User: What surface does this nanobody cover on its target, a bacterial BrnT family toxin?

Target: MATWDEAKRRRNIKDHGLDFAGCEAIWDNFTITREDIRHAYGEKRLVTFGILEGDAVVMVHTERRAGPHIISLRKAEKHEARYYFKVAKDYFK

Starting binder: QLQLVESGGGLVQAGGSMRLSCAASRNITSYIMGWHRQAPGKQRELVAKIYVQIIAYADSVKGRFTISRDNTKNTVYLQMNSLKVEDTAVYYCAAYRISTKDTYWGQGTQVTVSS

Backbone model:
């Protein structure tokens, strides 16, 4: 079960136009998860590339006992979408 | 679970066109959807598959067949043009759920291409 900070959810809607509510659907699709090396402190952050409502998205989250804790969610940039679909195509074969 | 119902098969003359439909009982956006076919005495083979924007075709149908989907109707289509006698087969709709690795099949629809 995904969790989040409500203030961050509201900020994410303002900044990126995407709501954390419903983000668990990302895990119904092919996902690519790696460590976010740009983050130096605290809980380890993970970056997940996936599909939400037909669009490539990038989600930053941490792992907690109850499931992922969501920090941010945005549409993938062109090079990120290209990366996702290249990896997915090889898996899809 | 997920139910798939094919329609649109039948008899068609060589060189003709036919469209197959596959209606799903629920939302299919997270599935790899596909069409397979099995001719008499042959193994079932992939014809076409679609996942998000990724589409693949068997070499034997490239340029003649087109797979598409309408997510608002939970339906996948196979447009078959320039049909050949060799395309005669039972055509099956398939759905593969990535998260569970489960595959769901329709009952199949017969396509017969006469010369």
């Amino acid at each position: 079960m995904a969790t989040w900070d409500e203030a961050k959810r509201r900020r994410n809607i303002k900044d990126h136009g995407l709501d954390f509510a419903g983000c668990e659907a990302i895990w119904d699709n092919f996902t690519i998860t790696r460590e976010d090396i740009r983050h130096a402190y605290g809980e380890k952050r993970l970056v997940t590339f996936g599909i939400l409502e037909g669009d490539a998205v990038v989600m930053v989250h941490t792992e907690r006992r109850a499931g992922p804790h969501i920090i941010s969610l945005r549409k993938a940039e062109k090079h990120e979408a290209r990366y996702y679909f290249k990896v997915a195509k090889d898996y899809f074969k | 679970q997920l139910q798939l119902v094919e329609s649109g098969g039948g008899l068609v003359q060589a060189g003709g066109s036919m469209r197959l439909s596959c209606a799903a009982s629920r939302n299919i956006t997270s599935y790899i959807m596909g069409w397979h076919r099995q001719a008499p005495g042959k193994q079932r083979e992939l014809v076409a598959k679609i996942y998000v924007q990724i589409i693949a075709y068997a070499d034997s149908v490239k340029g003649r067949f087109t797979i598409s989907r309408d997510n608002t109707k939970n339906t996948v289509y196979l447009q078959m043009n320039s049909l050949k006698v060799e395309d005669t087969a039972v055509y099956y709709c398939a759905a593969y759920r990535i998260s569970t690795k489960d595959t769901y099949w329709g009952q199949g629809t017969q396509v017969t291409v006469s010369s």

Reply: It covers a hydrophobic patch formed by target F30, I51 and the helix bearing Y84, F85, A88 and F92, with D28 and N29 along a polar edge. Numbering is sequential along each chain, not by an antibody scheme. All structures and binding effects here are computed, not measured.

User: Binder Y51, in CDR2, hydrogen-bonds to target N29, Y84 and the F30 backbone, and rests against F30 and F92. What would you expect Y51W to do to binding?

Reply: Probably weaken it. The mutant has no reliable modelled pose. Tryptophan is bulkier and lacks the hydroxyl, so it may fit these polar partners poorly. The starting binder remains the working design.

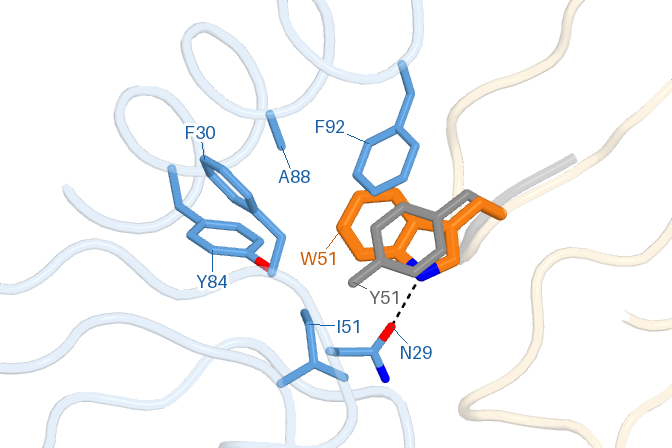
Y51W, with the old side chain gray, the new one orange, and target residues including N29, F30 and Y84 blue. These views use one predicted model apiece and draw its polar contacts as dashes; only those that persist from model to model count as bonds in the text.

User: Binder T29, in CDR1, only grazes target N29. With T29E, how would the binder fare?

Reply: Likely better. Glutamate lies against target E53 and hydrogen-bonds to the backbone of E53 and G54, while binder I98 loses target F30. The longer side chain probably reaches backbone groups that threonine cannot. T29E joins the working design.

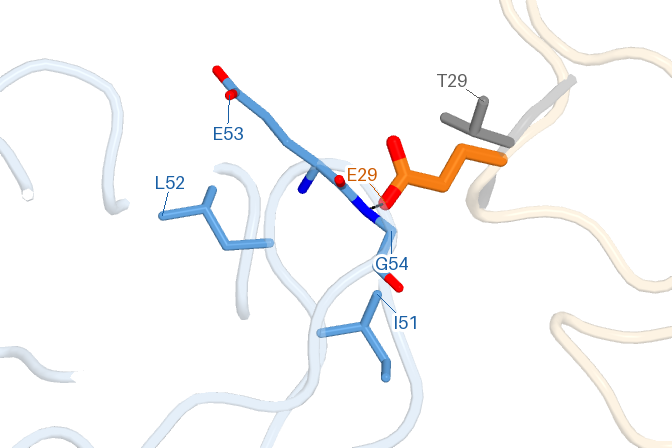
T29E beside target I51, L52, E53 and G54.

User: Binder S30, in CDR1, sits against target D28. Does S30R improve on the working design?

Reply: No, predicted binding declines sharply, and no dependable pose emerges. Arginine could in principle pair with aspartate, but it may be too large for this spot. Serine stays.

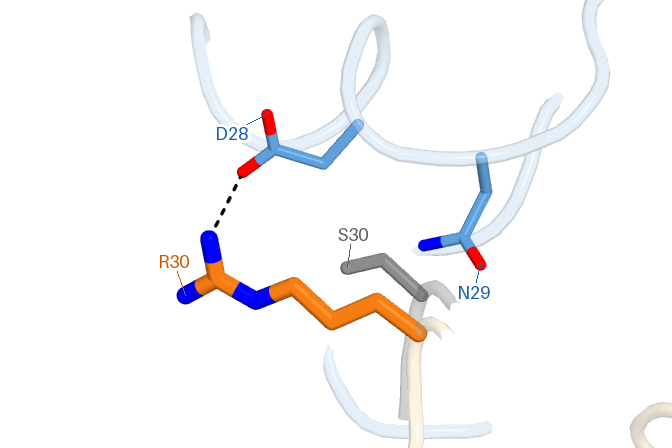
S30R near target D28 and N29.

User: If Y51V replaced the binder ring that links target N29, F30, Y84 and F92, would the complex be more or less stable?

Reply: Much less stable, by prediction, with no convincing placement. Valine is short and its side chain cannot hydrogen-bond, so it presumably gives up both packing and polar anchoring. Tyrosine stays.

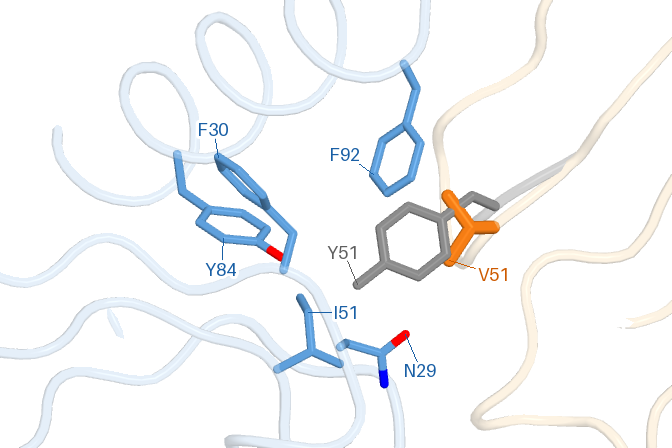
Y51V among target N29, F30, Y84 and F92.

User: Binder S99, in CDR3, brushes target W27 and D28. What should S99D do to binding?

Reply: Probably weaken it greatly. The pose is uncertain, but repulsion between the new carboxylate and target D28 is a plausible cause. The replacement is dropped.

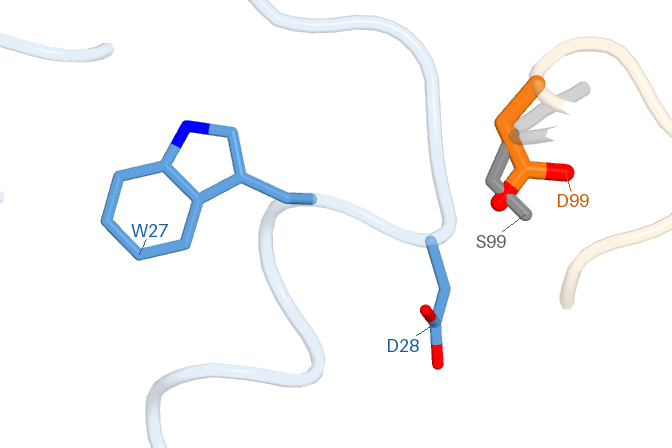
S99D near target W27 and D28.

User: Binder A56, in CDR2, has no lasting contact with the target. How would an A56I mutant fare?

Reply: Likely better than the working design. Isoleucine reaches target K93, probably using the hydrocarbon stretch of the lysine as a packing surface. A56I is carried forward with T29E.

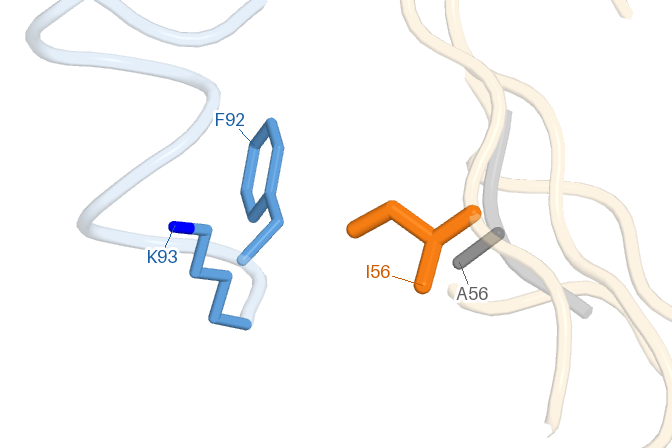
A56I beside target F92 and K93.

User: Binder I32, in CDR1, leans on target F92. Does the I32V version bind better?

Reply: Yes, predicted binding improves. Valine still meets target F92, while binder Y96 gains contact with that ring and binder I56 with target K89. Removing a methyl group may let these neighbours settle closer. The working design now carries T29E, I32V and A56I.

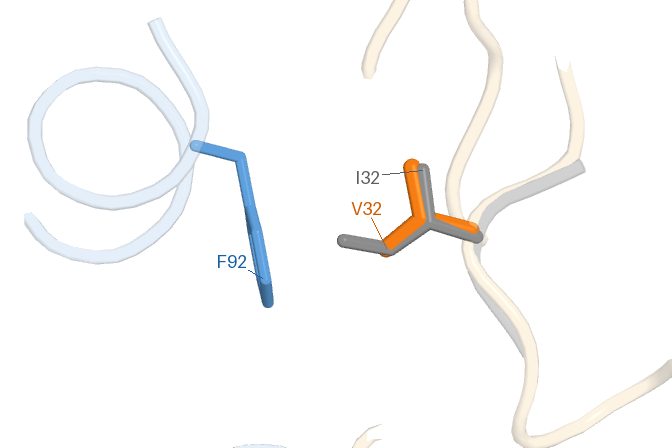
I32V beside target F92.

User: In this background, binder Y51 still hydrogen-bonds to target N29, Y84 and the F30 backbone. Would Y51W make this complex more or less stable?

Reply: Far less stable, as modelled. Tryptophan touches target N29, F30, I51, Y84, A88 and F92, but keeps only the hydrogen bond to N29. Binder S30 also loses target D28, and binder Y96 loses target F92. Broader packing apparently cannot repay those losses, so tyrosine stays.

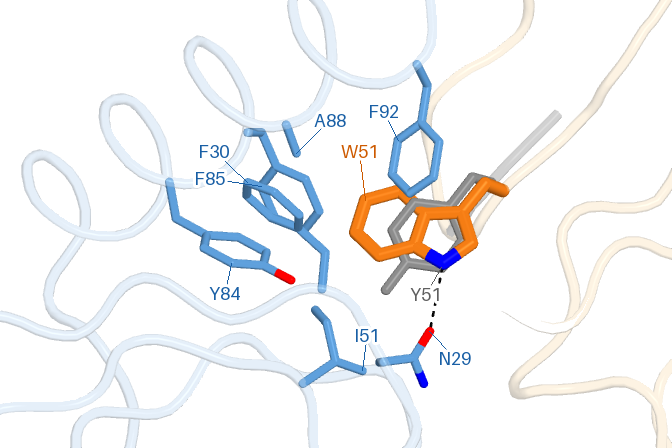
Y51W among target N29, F30, I51, Y84, A88 and F92.

User: What would you expect from Y51R, at that same hydrogen-bonding tyrosine?

Reply: Probably much weaker binding, and the mutant cannot be placed with confidence. Arginine donates hydrogen bonds, but a flexible, charged chain seems a poor substitute for a rigid ring among the target's aromatics. The working design is unchanged.

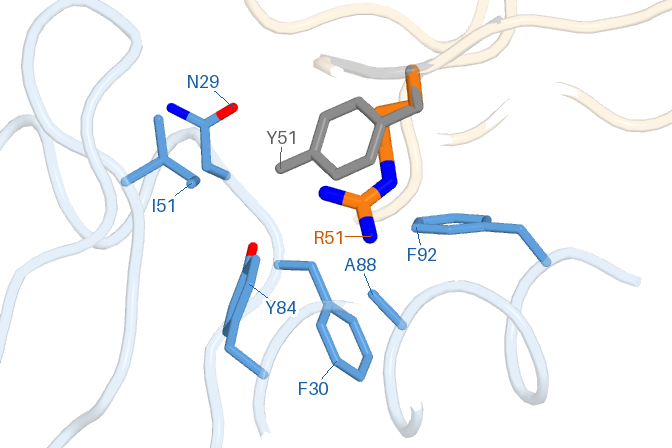
Y51R laid onto the earlier design's pose, near target N29, F30, Y84 and F92.

User: Binder I98, in CDR3, lies against target N29 and F92. How would the binder fare with I98L?

Reply: Likely far worse. Leucine keeps both partners, but binder I56 loses target K89 and binder Y96 loses target F92. Moving the branch point may shift how the whole binder sits, though the contacts hardly explain so large a drop. Isoleucine stays.

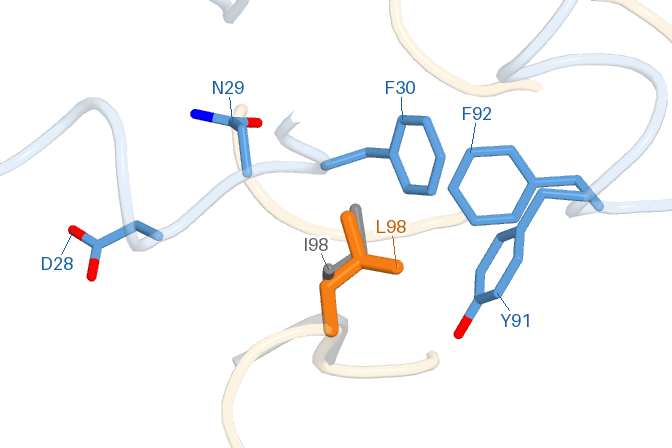
I98L near target N29, F30, Y91 and F92.

User: Back at binder S30, which rests on target D28, does S30N improve binding?

Reply: No, computed binding declines. Asparagine only skims target D28 and N29, and binder Y51 no longer packs against N29. As with arginine, extra size may be the difficulty. Serine is retained.

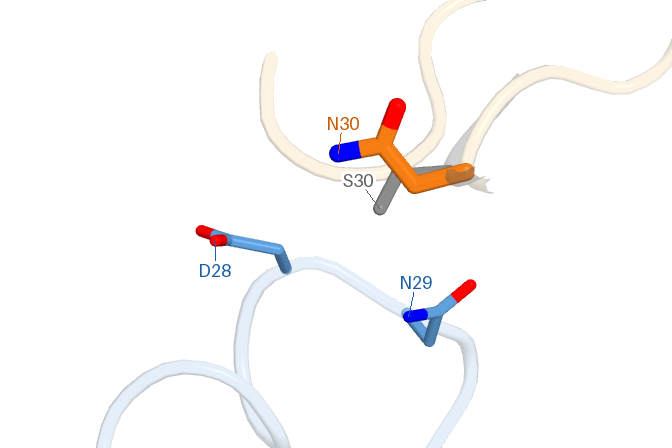
S30N beside target D28 and N29.

User: Binder Y96, in CDR3, contacts target F92. Would Y96M make the complex more or less stable?

Reply: Less stable, by prediction. Methionine still meets target F92, binder I98 regains target F30, and binder K101 hydrogen-bonds to target Y91, but binder Y51 loses its packing against target N29. An aromatic ring may suit F92 better than a flexible chain. Binder Y96 stays.

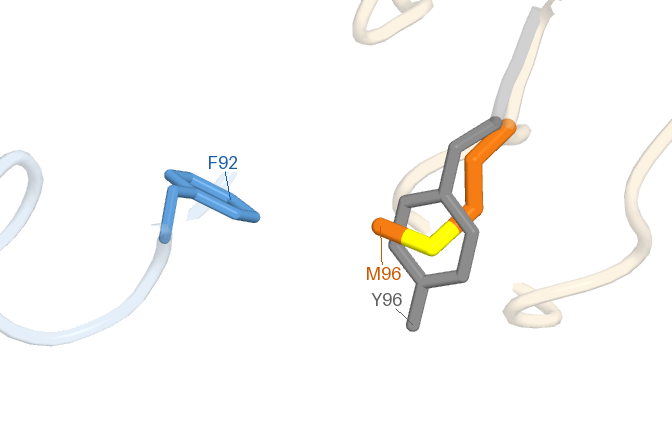
Y96M beside target F92.

User: Binder S99 now sits against target D28. What would S99G do to binding?

Reply: Probably weaken it severely. Glycine makes no stable contact, binder S30 loses target D28, and binder Y51 loses its hydrogen bond to target N29 while gaining contact with F85. Binder K49 moves its hydrogen bond from the backbone of target F92 to that of K93, and packs against F92. A looser CDR3 may unsettle the polar edge. Serine stays.

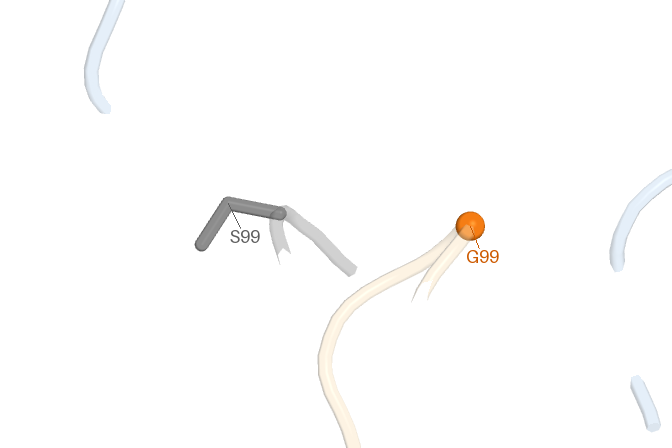
S99G, with the old binder laid onto the new pose and no target residue close enough to draw.

User: Binder I56 rests on target K89. How would I56V compare with the working design?

Reply: Likely far worse. Valine makes no persistent target contact and, like alanine, is probably too short to reach the lysines. Isoleucine is kept.

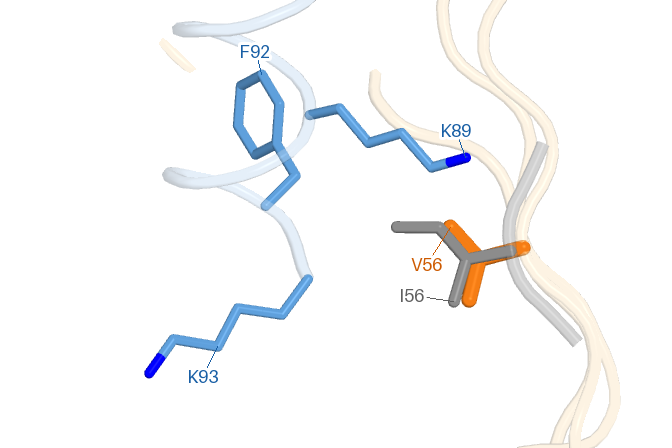
I56V with target K89, F92 and K93.

User: Binder V52, in CDR2, nestles against target I51 and F85. Does the V52N mutant bind better?

Reply: No, binding is expected to decline. Asparagine keeps target F85 but loses target I51, and binder Y51 stops packing against target N29. A polar amide probably suits this hydrophobic spot poorly. Valine stays.

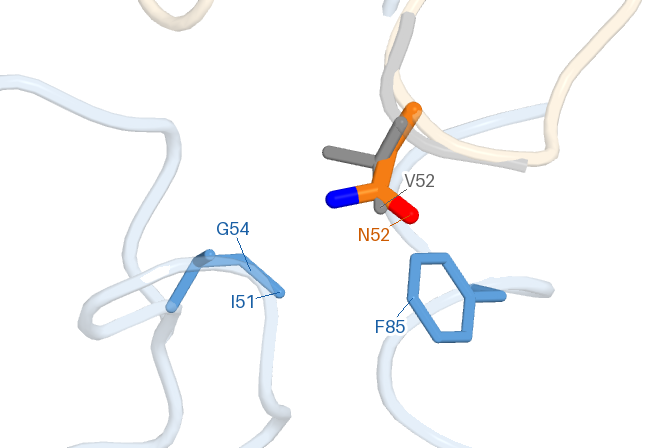
V52N near target I51, G54 and F85.

User: If I56L replaced the binder isoleucine that touches target K89, would the complex be more or less stable?

Reply: Less stable, as modelled. Leucine touches both target K89 and K93, so the contacts do not explain the decline, though isoleucine's shape may fit better. The replacement is not kept.

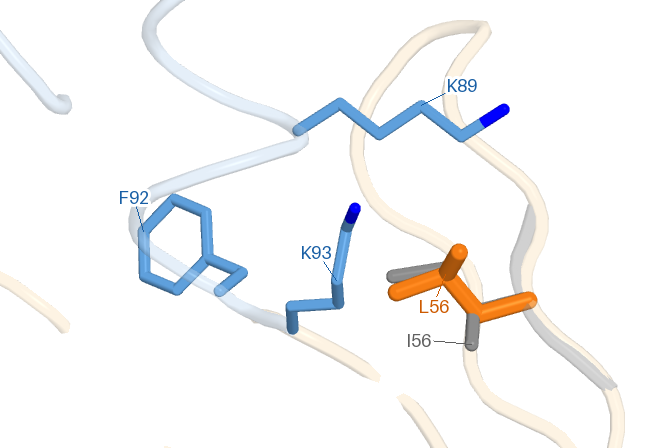
I56L with target K89, F92 and K93.

User: Which design comes out best overall?

Reply: The one carrying T29E, I32V and A56I, which is predicted to bind far better than the starting binder and has a confidently modelled interface.

Final binder: QLQLVESGGGLVQAGGSMRLSCAASRNIESYVMGWHRQAPGKQRELVAKIYVQIIIYADSVKGRFTISRDNTKNTVYLQMNSLKVEDTAVYYCAAYRISTKDTYWGQGTQVTVSS

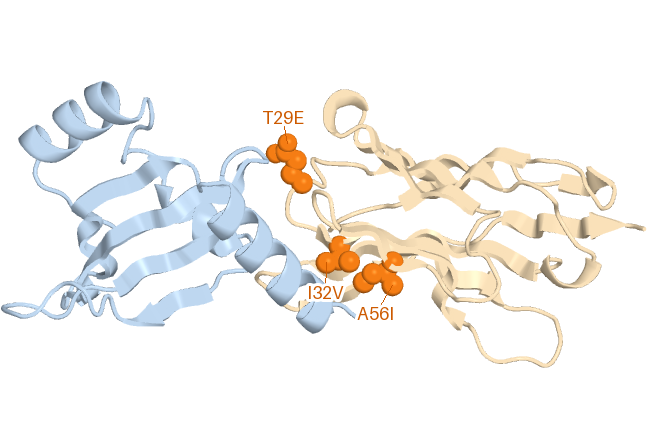
The whole final complex, with the target pale blue, the binder pale orange, and the side chains changed by T29E, I32V and A56I as orange spheres.

User: What does this target want from a binder?

Reply: The predictions favor tyrosine at binder position 51, where it combines ring packing with hydrogen bonds to target N29, Y84 and the F30 backbone. Around target F92 they favor closely fitted hydrophobic side chains: binder V32, Y96 and I98. Binder V52 covers target I51 and F85, and isoleucine at binder 56 reaches target K89. Binder K49, Q53 and I54 also contact the target helix, though their importance is untested.

At the polar edge, the predictions favor small serines at binder 30 and 99, beside target D28. They also favor glutamate at binder 29, although its backbone contacts do not persist in the final model.

They disfavor tryptophan, valine or arginine at binder 51, added bulk at 30, aspartate or glycine at 99, an amide at 52 and methionine at 96. Even leucine at 56 or 98, or valine at 56, lowers predicted binding, which suggests that hydrophobic side chains here also need the right length and branching.